# A nanobody against a YCII-related protein from Fonsecaea

The starting design is a nanobody (VHH) that lays its framework and CDR3 along a helical stretch of the target, a YCII-related domain-containing protein from Fonsecaea, while CDR2 reaches a neighbouring loop. All structures and binding effects here are computed, and none is measured.

Target sequence: MATAPPQKSEWLIVVHDLPDTADRRRELLPKHGEDRKNDPAGFWVFGGALLDEPALAGKPISMTGSCMLAYAESKEEILERLERDVLVTGKVWDWEKLQVYPFWRPARPSI

Starting nanobody: EVQLVESGGGLVQAGGSLRLSCVASGITLEGRYLAWYRQPPGNERDWVATIYEGNTDYADSVKGRFTVSRDNAKNTLYLQMNSLEPEDTATYYCWDDDESIWGQGTLVTVSS

Folding the sequences together gives this model.
Amino acid sequence: MATAPPQKSEWLIVVHDLPDTADRRRELLPKHGEDRKNDPAGFWVFGGALLDEPALAGKPISMTGSCMLAYAESKEEILERLERDVLVTGKVWDWEKLQVYPFWRPARPSI
Amino acid sequence: EVQLVESGGGLVQAGGSLRLSCVASGITLEGRYLAWYRQPPGNERDWVATIYEGNTDYADSVKGRFTVSRDNAKNTLYLQMNSLEPEDTATYYCWDDDESIWGQGTLVTVSS
């Protein structure tokens, strides 16, 4: 049995905020962004906020969670990074309900 | 180079008004999630206001007194501050979520 070097793959992350955390999220959001910027290059493929309603002009924006795609060697690597995130340590993200899935994006063109 | 440059701070008496500007270069502000934060002397930065598309939101302590807006033609974010109180004394920073970048800040001092 040949052992291959560790390989990276994409991981989809979905996490909702704990109740009544909108103010705390806004206070911590810049540090969260700064830390992401300083993470290893290529680790974060994308990220964004989950909303309670679509972002339509003239309507309030209410963030209720986060969704990210990471490029990492394992689920354990993802969990190690996420558990030290300021949105976890600051009790914004519901860690107990964190969802992490191996993910594959098809290369087919969209029309 | 991506830069955000705040201006318009200064000394003002309580009850007064100031308008802060944040001019961007290297990025276009239209369509971005943008915010103002402030750092009172000796304290952490606090969120003040956010604008995304036509949506705005404000911290309770400034609601009704401050207005955030964006002029896309001038690539500039504004914060209109009315009915200023001594508790509004702080260095004010604009922030862009997409680049995770701050400006250098502009000092607002409100005297009683």

Numbering is sequential along each chain and follows no antibody scheme. Binder Tyr37, Trp95 and Trp102 surround target Pro30, Trp47 lies against target Arg26, and Glu99 and Ser100 meet target Lys37 and Gly33. In CDR2, Tyr52 and Asn55 rest on target Ile61. Each candidate is built on, and compared with, the best design so far, called the baseline.

## Around target Leu29 and Arg26

The first candidate changes aspartate 97 to tryptophan in CDR3, where the aspartate only grazes target Leu29 and Arg36. The mutation seems to enhance predicted affinity. Trp97 settles against target Leu29 and Met63, probably covering greasy surface that a short, charged side chain cannot. This becomes the baseline.

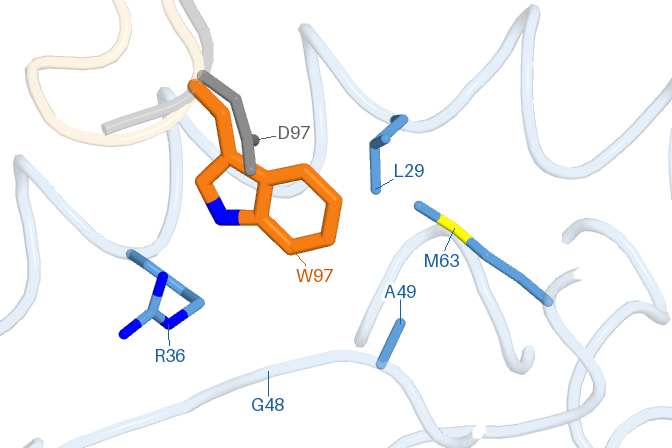
Aspartate 97 to tryptophan near target Leu29, Arg36 and Met63, with the old side chain gray, the new one orange and target residues blue. Only one of the repeated predictions is pictured each time, with dashes for its possible hydrogen bonds; the text follows the consensus of the predictions, so the two can differ.

In CDR2, aspartate 57 to glutamine replaces a residue that forms a salt bridge with target Arg26. The computed affinity roughly equals the baseline's. Gln57 hydrogen-bonds to Arg26 and the target's Ile61 backbone and touches Pro60 and Ile61, perhaps offsetting the lost charge pair. The baseline stands.

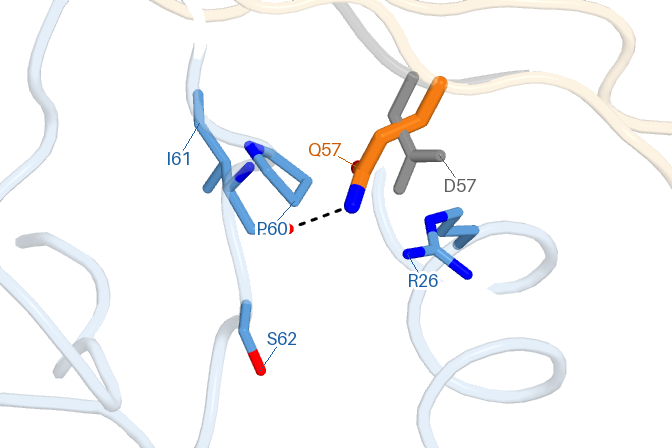
Aspartate 57 to glutamine beside target Arg26, Pro60 and Ile61.

Leucine 34 to threonine comes with serine 100 to glutamate. Leu34, in CDR1, has no lasting target contact; Ser100, in CDR3, hugs target Gly33 and hydrogen-bonds to its backbone. One would expect this variant to bind more weakly. Glu100 trades that bond for a salt bridge with target Arg36 and contact with Lys37, while Thr34 stays out of contact. Either mutation could be responsible, and neither is kept.

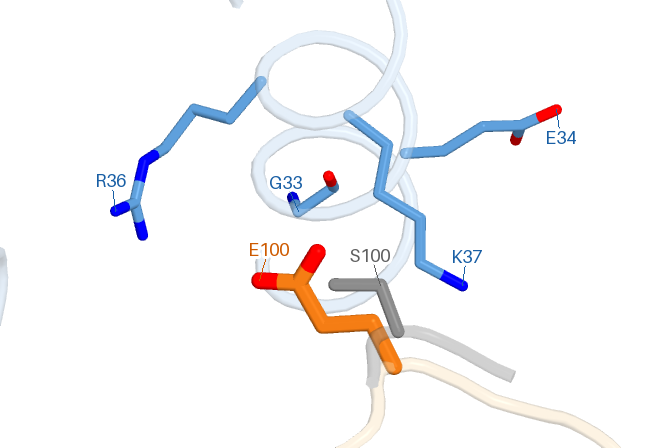
Serine 100 to glutamate near target Gly33, Arg36 and Lys37.

Next, tyrosine 52 to isoleucine accompanies aspartate 57 to glutamine. The tyrosine touches target Ala55 and Ile61, and the aspartate pairs with Arg26. Together the mutations make the nanobody a better binder in the model. Ile52 keeps the Ile61 contact, Gln57 repeats its hydrogen bonds, and binder Tyr33 and Trp97 reach target Leu29 and Ala49 respectively. Since glutamine alone changed little, isoleucine appears decisive, at least alongside it; its compact shape may let neighbours seat better. Both enter the baseline.

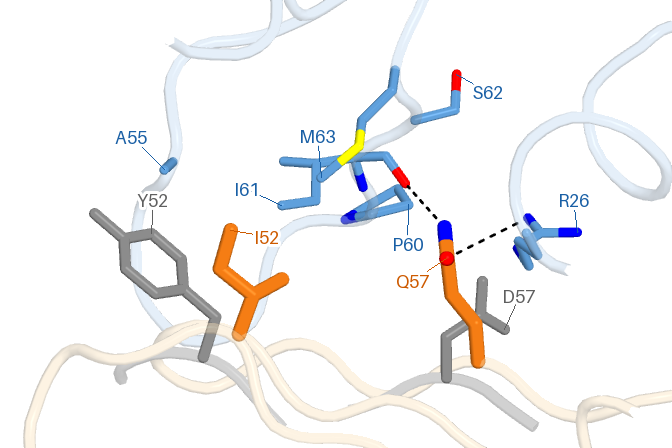
Tyrosine 52 to isoleucine and aspartate 57 to glutamine near target Arg26, Ala55 and Ile61.

## The CDR3 flank, the CDR2 turn and CDR1

Aspartate 98 to glutamine is paired with serine 100 to tyrosine. Asp98 holds no steady contact, whereas Ser100 now lies against target Gly33 and Lys37, bonding to the latter through its backbone. The prediction is a large loss. Gln98 remains unengaged, Tyr100 touches the same residues without the bond, and binder Ile52 leaves target Ile61. The ring may fit poorly against the helix, though the mutations cannot be separated.

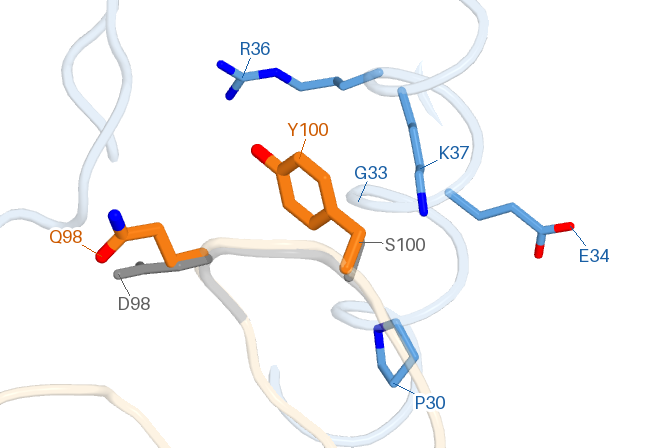
Aspartate 98 to glutamine and serine 100 to tyrosine near target Gly33 and Lys37.

In CDR2, glutamate 53 to glutamine joins asparagine 55 to arginine. Glu53 skims target Ala55; Asn55 bonds to the target's Lys59 backbone and touches Pro60 and Ile61. Once these are introduced, the modelled interaction weakens. Gln53 still only skims, while Arg55 spreads along the target loop and forms a salt bridge with target Asp52. However, binder Trp97 loses target Ala49 and Met63, so the new loop contacts may cost more valuable packing.

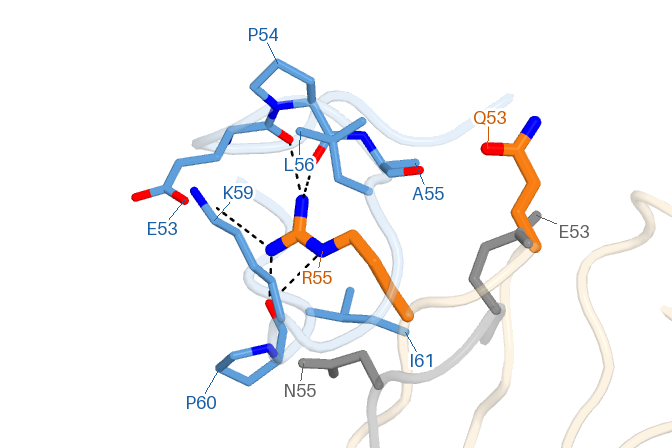
Glutamate 53 to glutamine and asparagine 55 to arginine along the target loop from Glu53 to Ile61.

Another candidate combines tyrosine 33 to valine with glycine 54 to proline. Tyr33, in CDR1, covers target Leu29 and Met63, while Gly54 brushes target Ala57 and Gly58. The pair seems to diminish predicted affinity sharply. Pro54 meets target Leu56 and Ala57, but Val33 has no stable contact. Losing the ring is a plausible cause, as is straining CDR2 with a rigid proline.

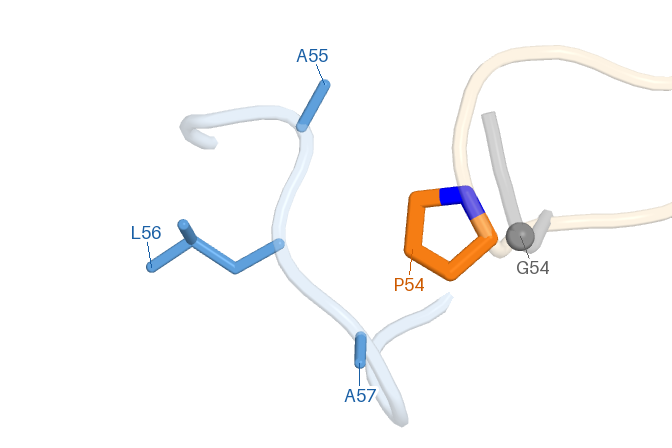
Glycine 54 to proline beside target Ala55, Leu56 and Ala57.

Glycine 54 to arginine, at the same lightly engaged position, comes with glutamine 57 to alanine, which replaces the hydrogen-bonding partner of target Arg26 and Ile61. The computed affinity trails the baseline's. Arg54 hardly reaches the target, Ala57 makes neither bond, and binder Trp97 slips from target Ala49 and Met63 toward His32. The arginine apparently offers little in return for what is lost.

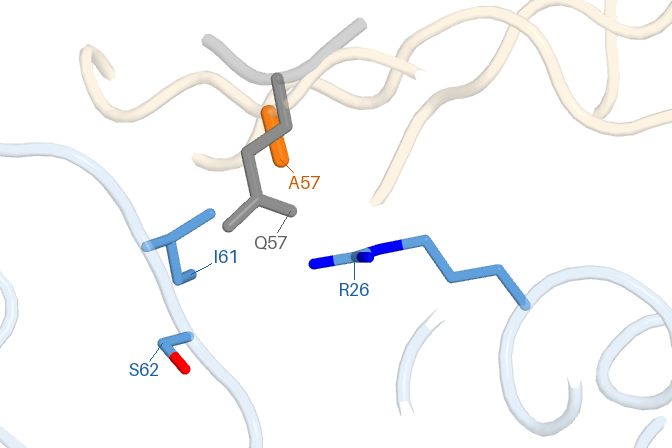
Glutamine 57 to alanine near target Arg26 and Ile61.

Tyrosine 33 to histidine alters only the ring lying on target Leu29 and Met63. One would expect this variant to bind less tightly. His33 retains Met63 but loses Leu29, and binder Trp97 again leaves Ala49 and Met63. A smaller, more polar ring seems less able to cover this patch and support the tryptophan. The baseline is unchanged.

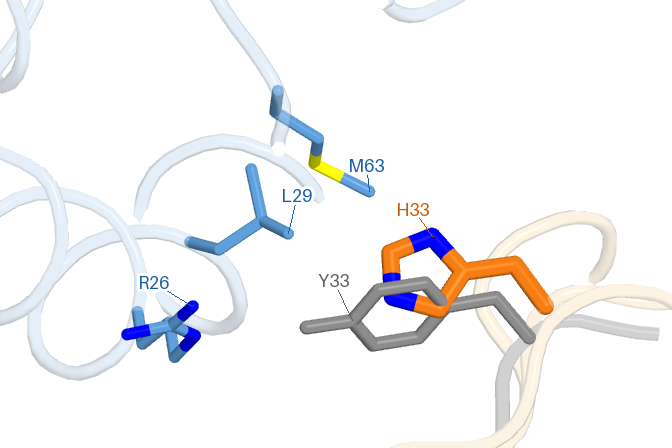
Tyrosine 33 to histidine near target Leu29 and Met63.

## Beside target Gly33 and Ile61

Aspartate 98 to tyrosine and serine 100 to threonine replace, respectively, an unengaged residue and the one against target Gly33 and Lys37. They make the nanobody a poorer binder in the model. Tyr98 finds no partner, while Thr100 keeps the serine's contacts and adds target Glu34, to which binder Trp102 now hydrogen-bonds. The contacts do not explain the decline.

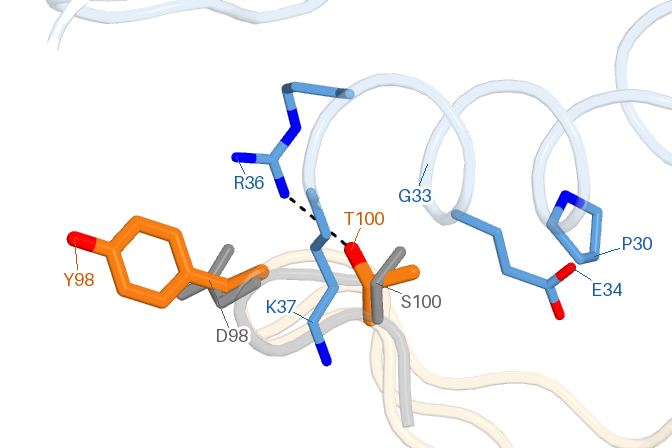
Aspartate 98 to tyrosine and serine 100 to threonine near target Gly33, Glu34 and Lys37.

Isoleucine 52 to tyrosine restores the original residue beside target Ile61, and serine 100 to asparagine changes the neighbour of Gly33 and Lys37. The predicted result is a steep loss. Asn100 hydrogen-bonds to both of those helix residues and Tyr52 regains target Ala55, but binder Tyr33 loses target Leu29. This fits the earlier preference for isoleucine, although asparagine may contribute.

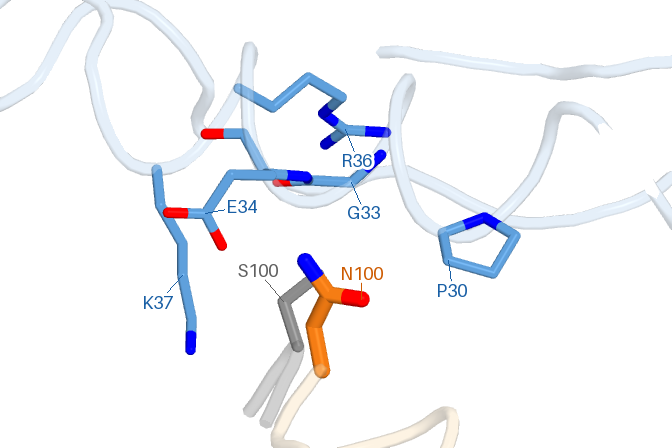
Serine 100 to asparagine near target Gly33 and Lys37.

Glutamine 57 to tyrosine replaces the residue bonded to target Arg26 and Ile61, while serine 100 to aspartate revisits the site beside Gly33 and Lys37. With both in place, the modelled interaction weakens greatly. Tyr57 keeps the Ile61 bond but merely leans on Arg26. Asp100 forms a salt bridge with Lys37 yet leaves Gly33, and binder Asn55 and Glu99 lose hydrogen bonds. The charge pair apparently cannot offset these disturbances.

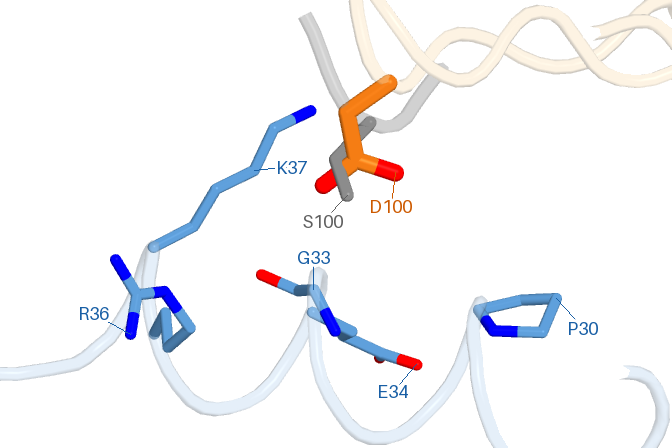
Serine 100 to aspartate near target Gly33 and Lys37.

Glutamate 53 to methionine is tried with asparagine 55 to aspartate. Glu53 makes only glancing contact with target Ala55, and Asn55 engages target Lys59, Pro60 and Ile61. The combination seems to raise predicted affinity. Met53 nestles against target Ala55, Leu56 and Ile61; Asp55 keeps Pro60 and bonds to the Ile61 backbone, though binder Ser100 loses Lys37. A flexible hydrophobic chain plausibly suits this nonpolar loop, but neither mutation is tested alone. Both join the baseline.

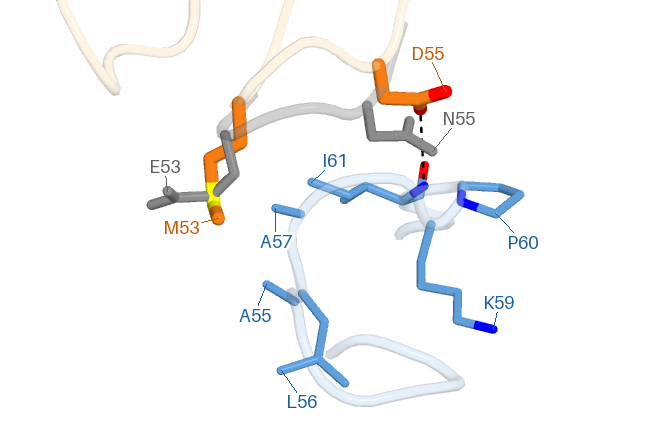
Glutamate 53 to methionine and asparagine 55 to aspartate near target Ala55, Leu56, Pro60 and Ile61.

Serine 100 to arginine replaces a residue now hydrogen-bonded to the backbone of target Gly33 and Glu34. The computed affinity falls far below the baseline's. The model cannot place the arginine variant reliably, so its contacts are unknown. Crowding or repulsion from target Arg36 and Lys37 is conceivable, but acidic and neutral replacements have also appeared in losing candidates, so charge alone is an unlikely explanation.

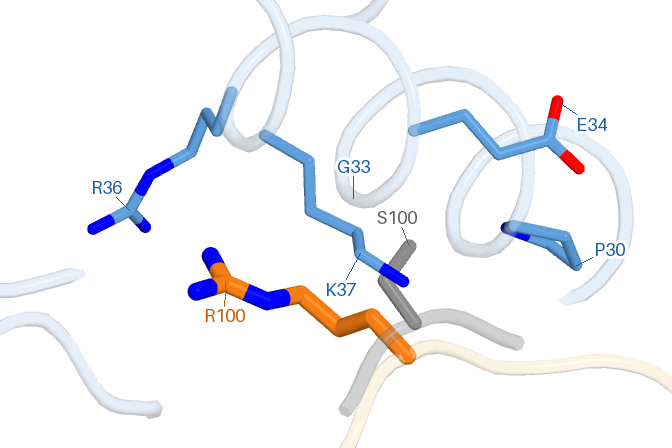
Serine 100 to arginine near target Gly33, Glu34, Arg36 and Lys37.

## Rings at the interface

Aspartate 55 to methionine comes with tryptophan 97 to alanine. Asp55 engages target Pro60 and the Ile61 backbone; Trp97 covers target Leu29, Ala49 and Met63. One would expect this variant to bind far more weakly. Met55 touches target Lys59 and Ile61 without the hydrogen bond, and Ala97 loses all steady contact. Uncovering the hydrophobic patch probably matters, though position 55 may share the blame.

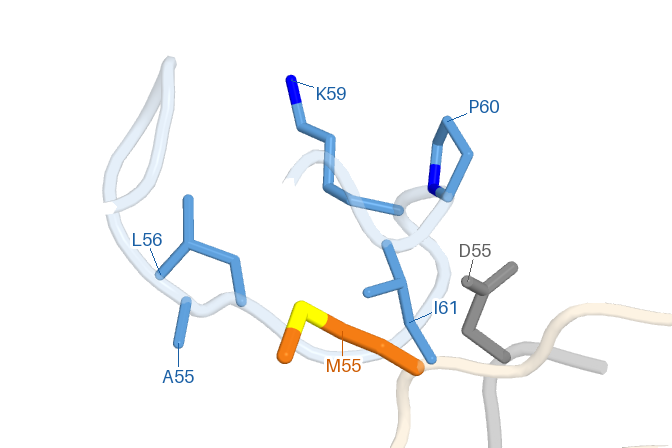
Aspartate 55 to methionine near target Lys59, Pro60 and Ile61.

Tyrosine 33 to phenylalanine and tryptophan 97 to threonine alter both rings that share target Leu29 and Met63. They make the nanobody a much poorer binder in the model. Phe33 preserves the tyrosine's contacts, whereas Thr97 holds none. This points toward the missing tryptophan, without showing that the tyrosine's hydroxyl is dispensable.

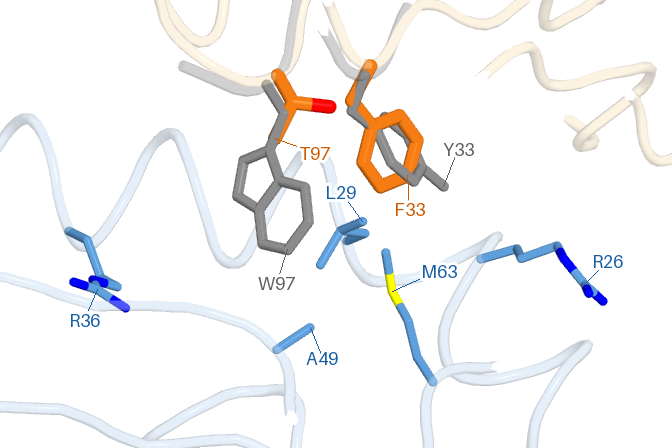
Tyrosine 33 to phenylalanine and tryptophan 97 to threonine near target Leu29, Ala49 and Met63.

Isoleucine 52 to phenylalanine is combined with glutamate 99 to tryptophan. Ile52 rests on target Ile61, and the Glu99 backbone bonds to target Lys37. The prediction is a loss. Phe52 turns to target Leu51, Trp99 scarcely meets Lys37, and binder Asp55 and Gln57 lose their hydrogen bonds. A ring at 52 may unseat CDR2, although Trp99 could also be costly.

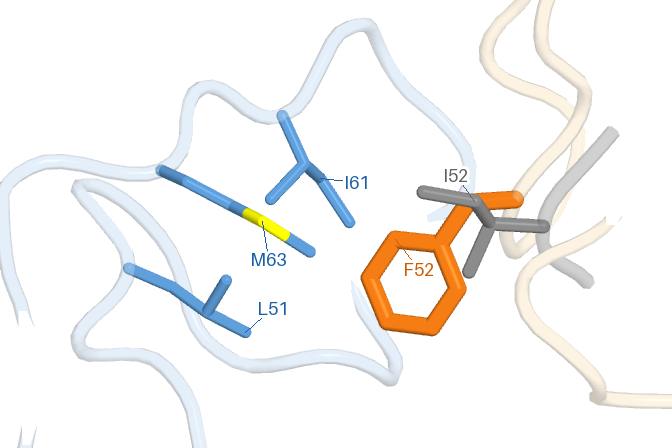
Isoleucine 52 to phenylalanine near target Leu51 and Ile61.

Tyrosine 33 to tryptophan enlarges the ring on target Leu29 and Met63, while serine 100 to glycine removes the side chain beside Gly33 and Glu34. Once both are introduced, the modelled interaction weakens markedly. Trp33 keeps the tyrosine's partners, but binder Trp97 loses Met63 and Gly100 makes none of the serine's hydrogen bonds. Competition between the rings and loss of those bonds are both plausible causes.

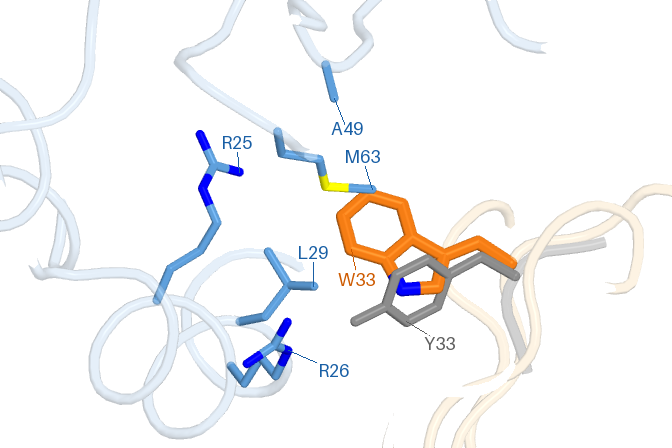
Tyrosine 33 to tryptophan near target Leu29, Ala49 and Met63.

## What the target wants

The best design carries Ile52, Met53, Asp55, Gln57 and Trp97. It is predicted to bind far better than the start, with a confidently modelled interface.

Final nanobody: EVQLVESGGGLVQAGGSLRLSCVASGITLEGRYLAWYRQPPGNERDWVATIIMGDTQYADSVKGRFTVSRDNAKNTLYLQMNSLEPEDTATYYCWDWDESIWGQGTLVTVSS

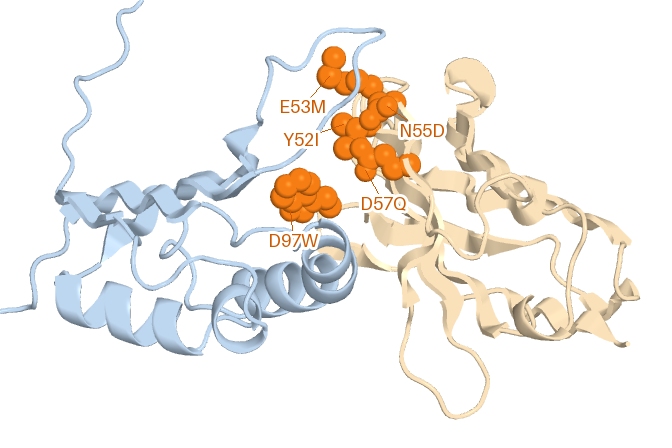
The final complex, with the target pale blue, the binder pale orange and side chains that differ from the start as orange spheres.

The predictions favor covering target Leu29, Ala49 and Met63 with a large aromatic at binder position 97, partnered by Tyr33. At the target loop, they favor compact isoleucine at 52 and hydrophobic methionine at 53 together with aspartate at 55. Position 57 suits a polar partner for target Arg26, and a salt bridge appears unnecessary. Serine remains preferred at 100, against the target helix backbone, although most alternatives came with a second mutation. Binder Tyr37, Trp47, Trp95 and Trp102 hold the helix from Arg26 to Pro30 but are never varied.

The predictions argue against small residues at 97, histidine at 33, rings at 52 and arginine at 100. They also discourage adding salt bridges or peripheral contacts at the expense of the hydrophobic packing around target Leu29 and Met63.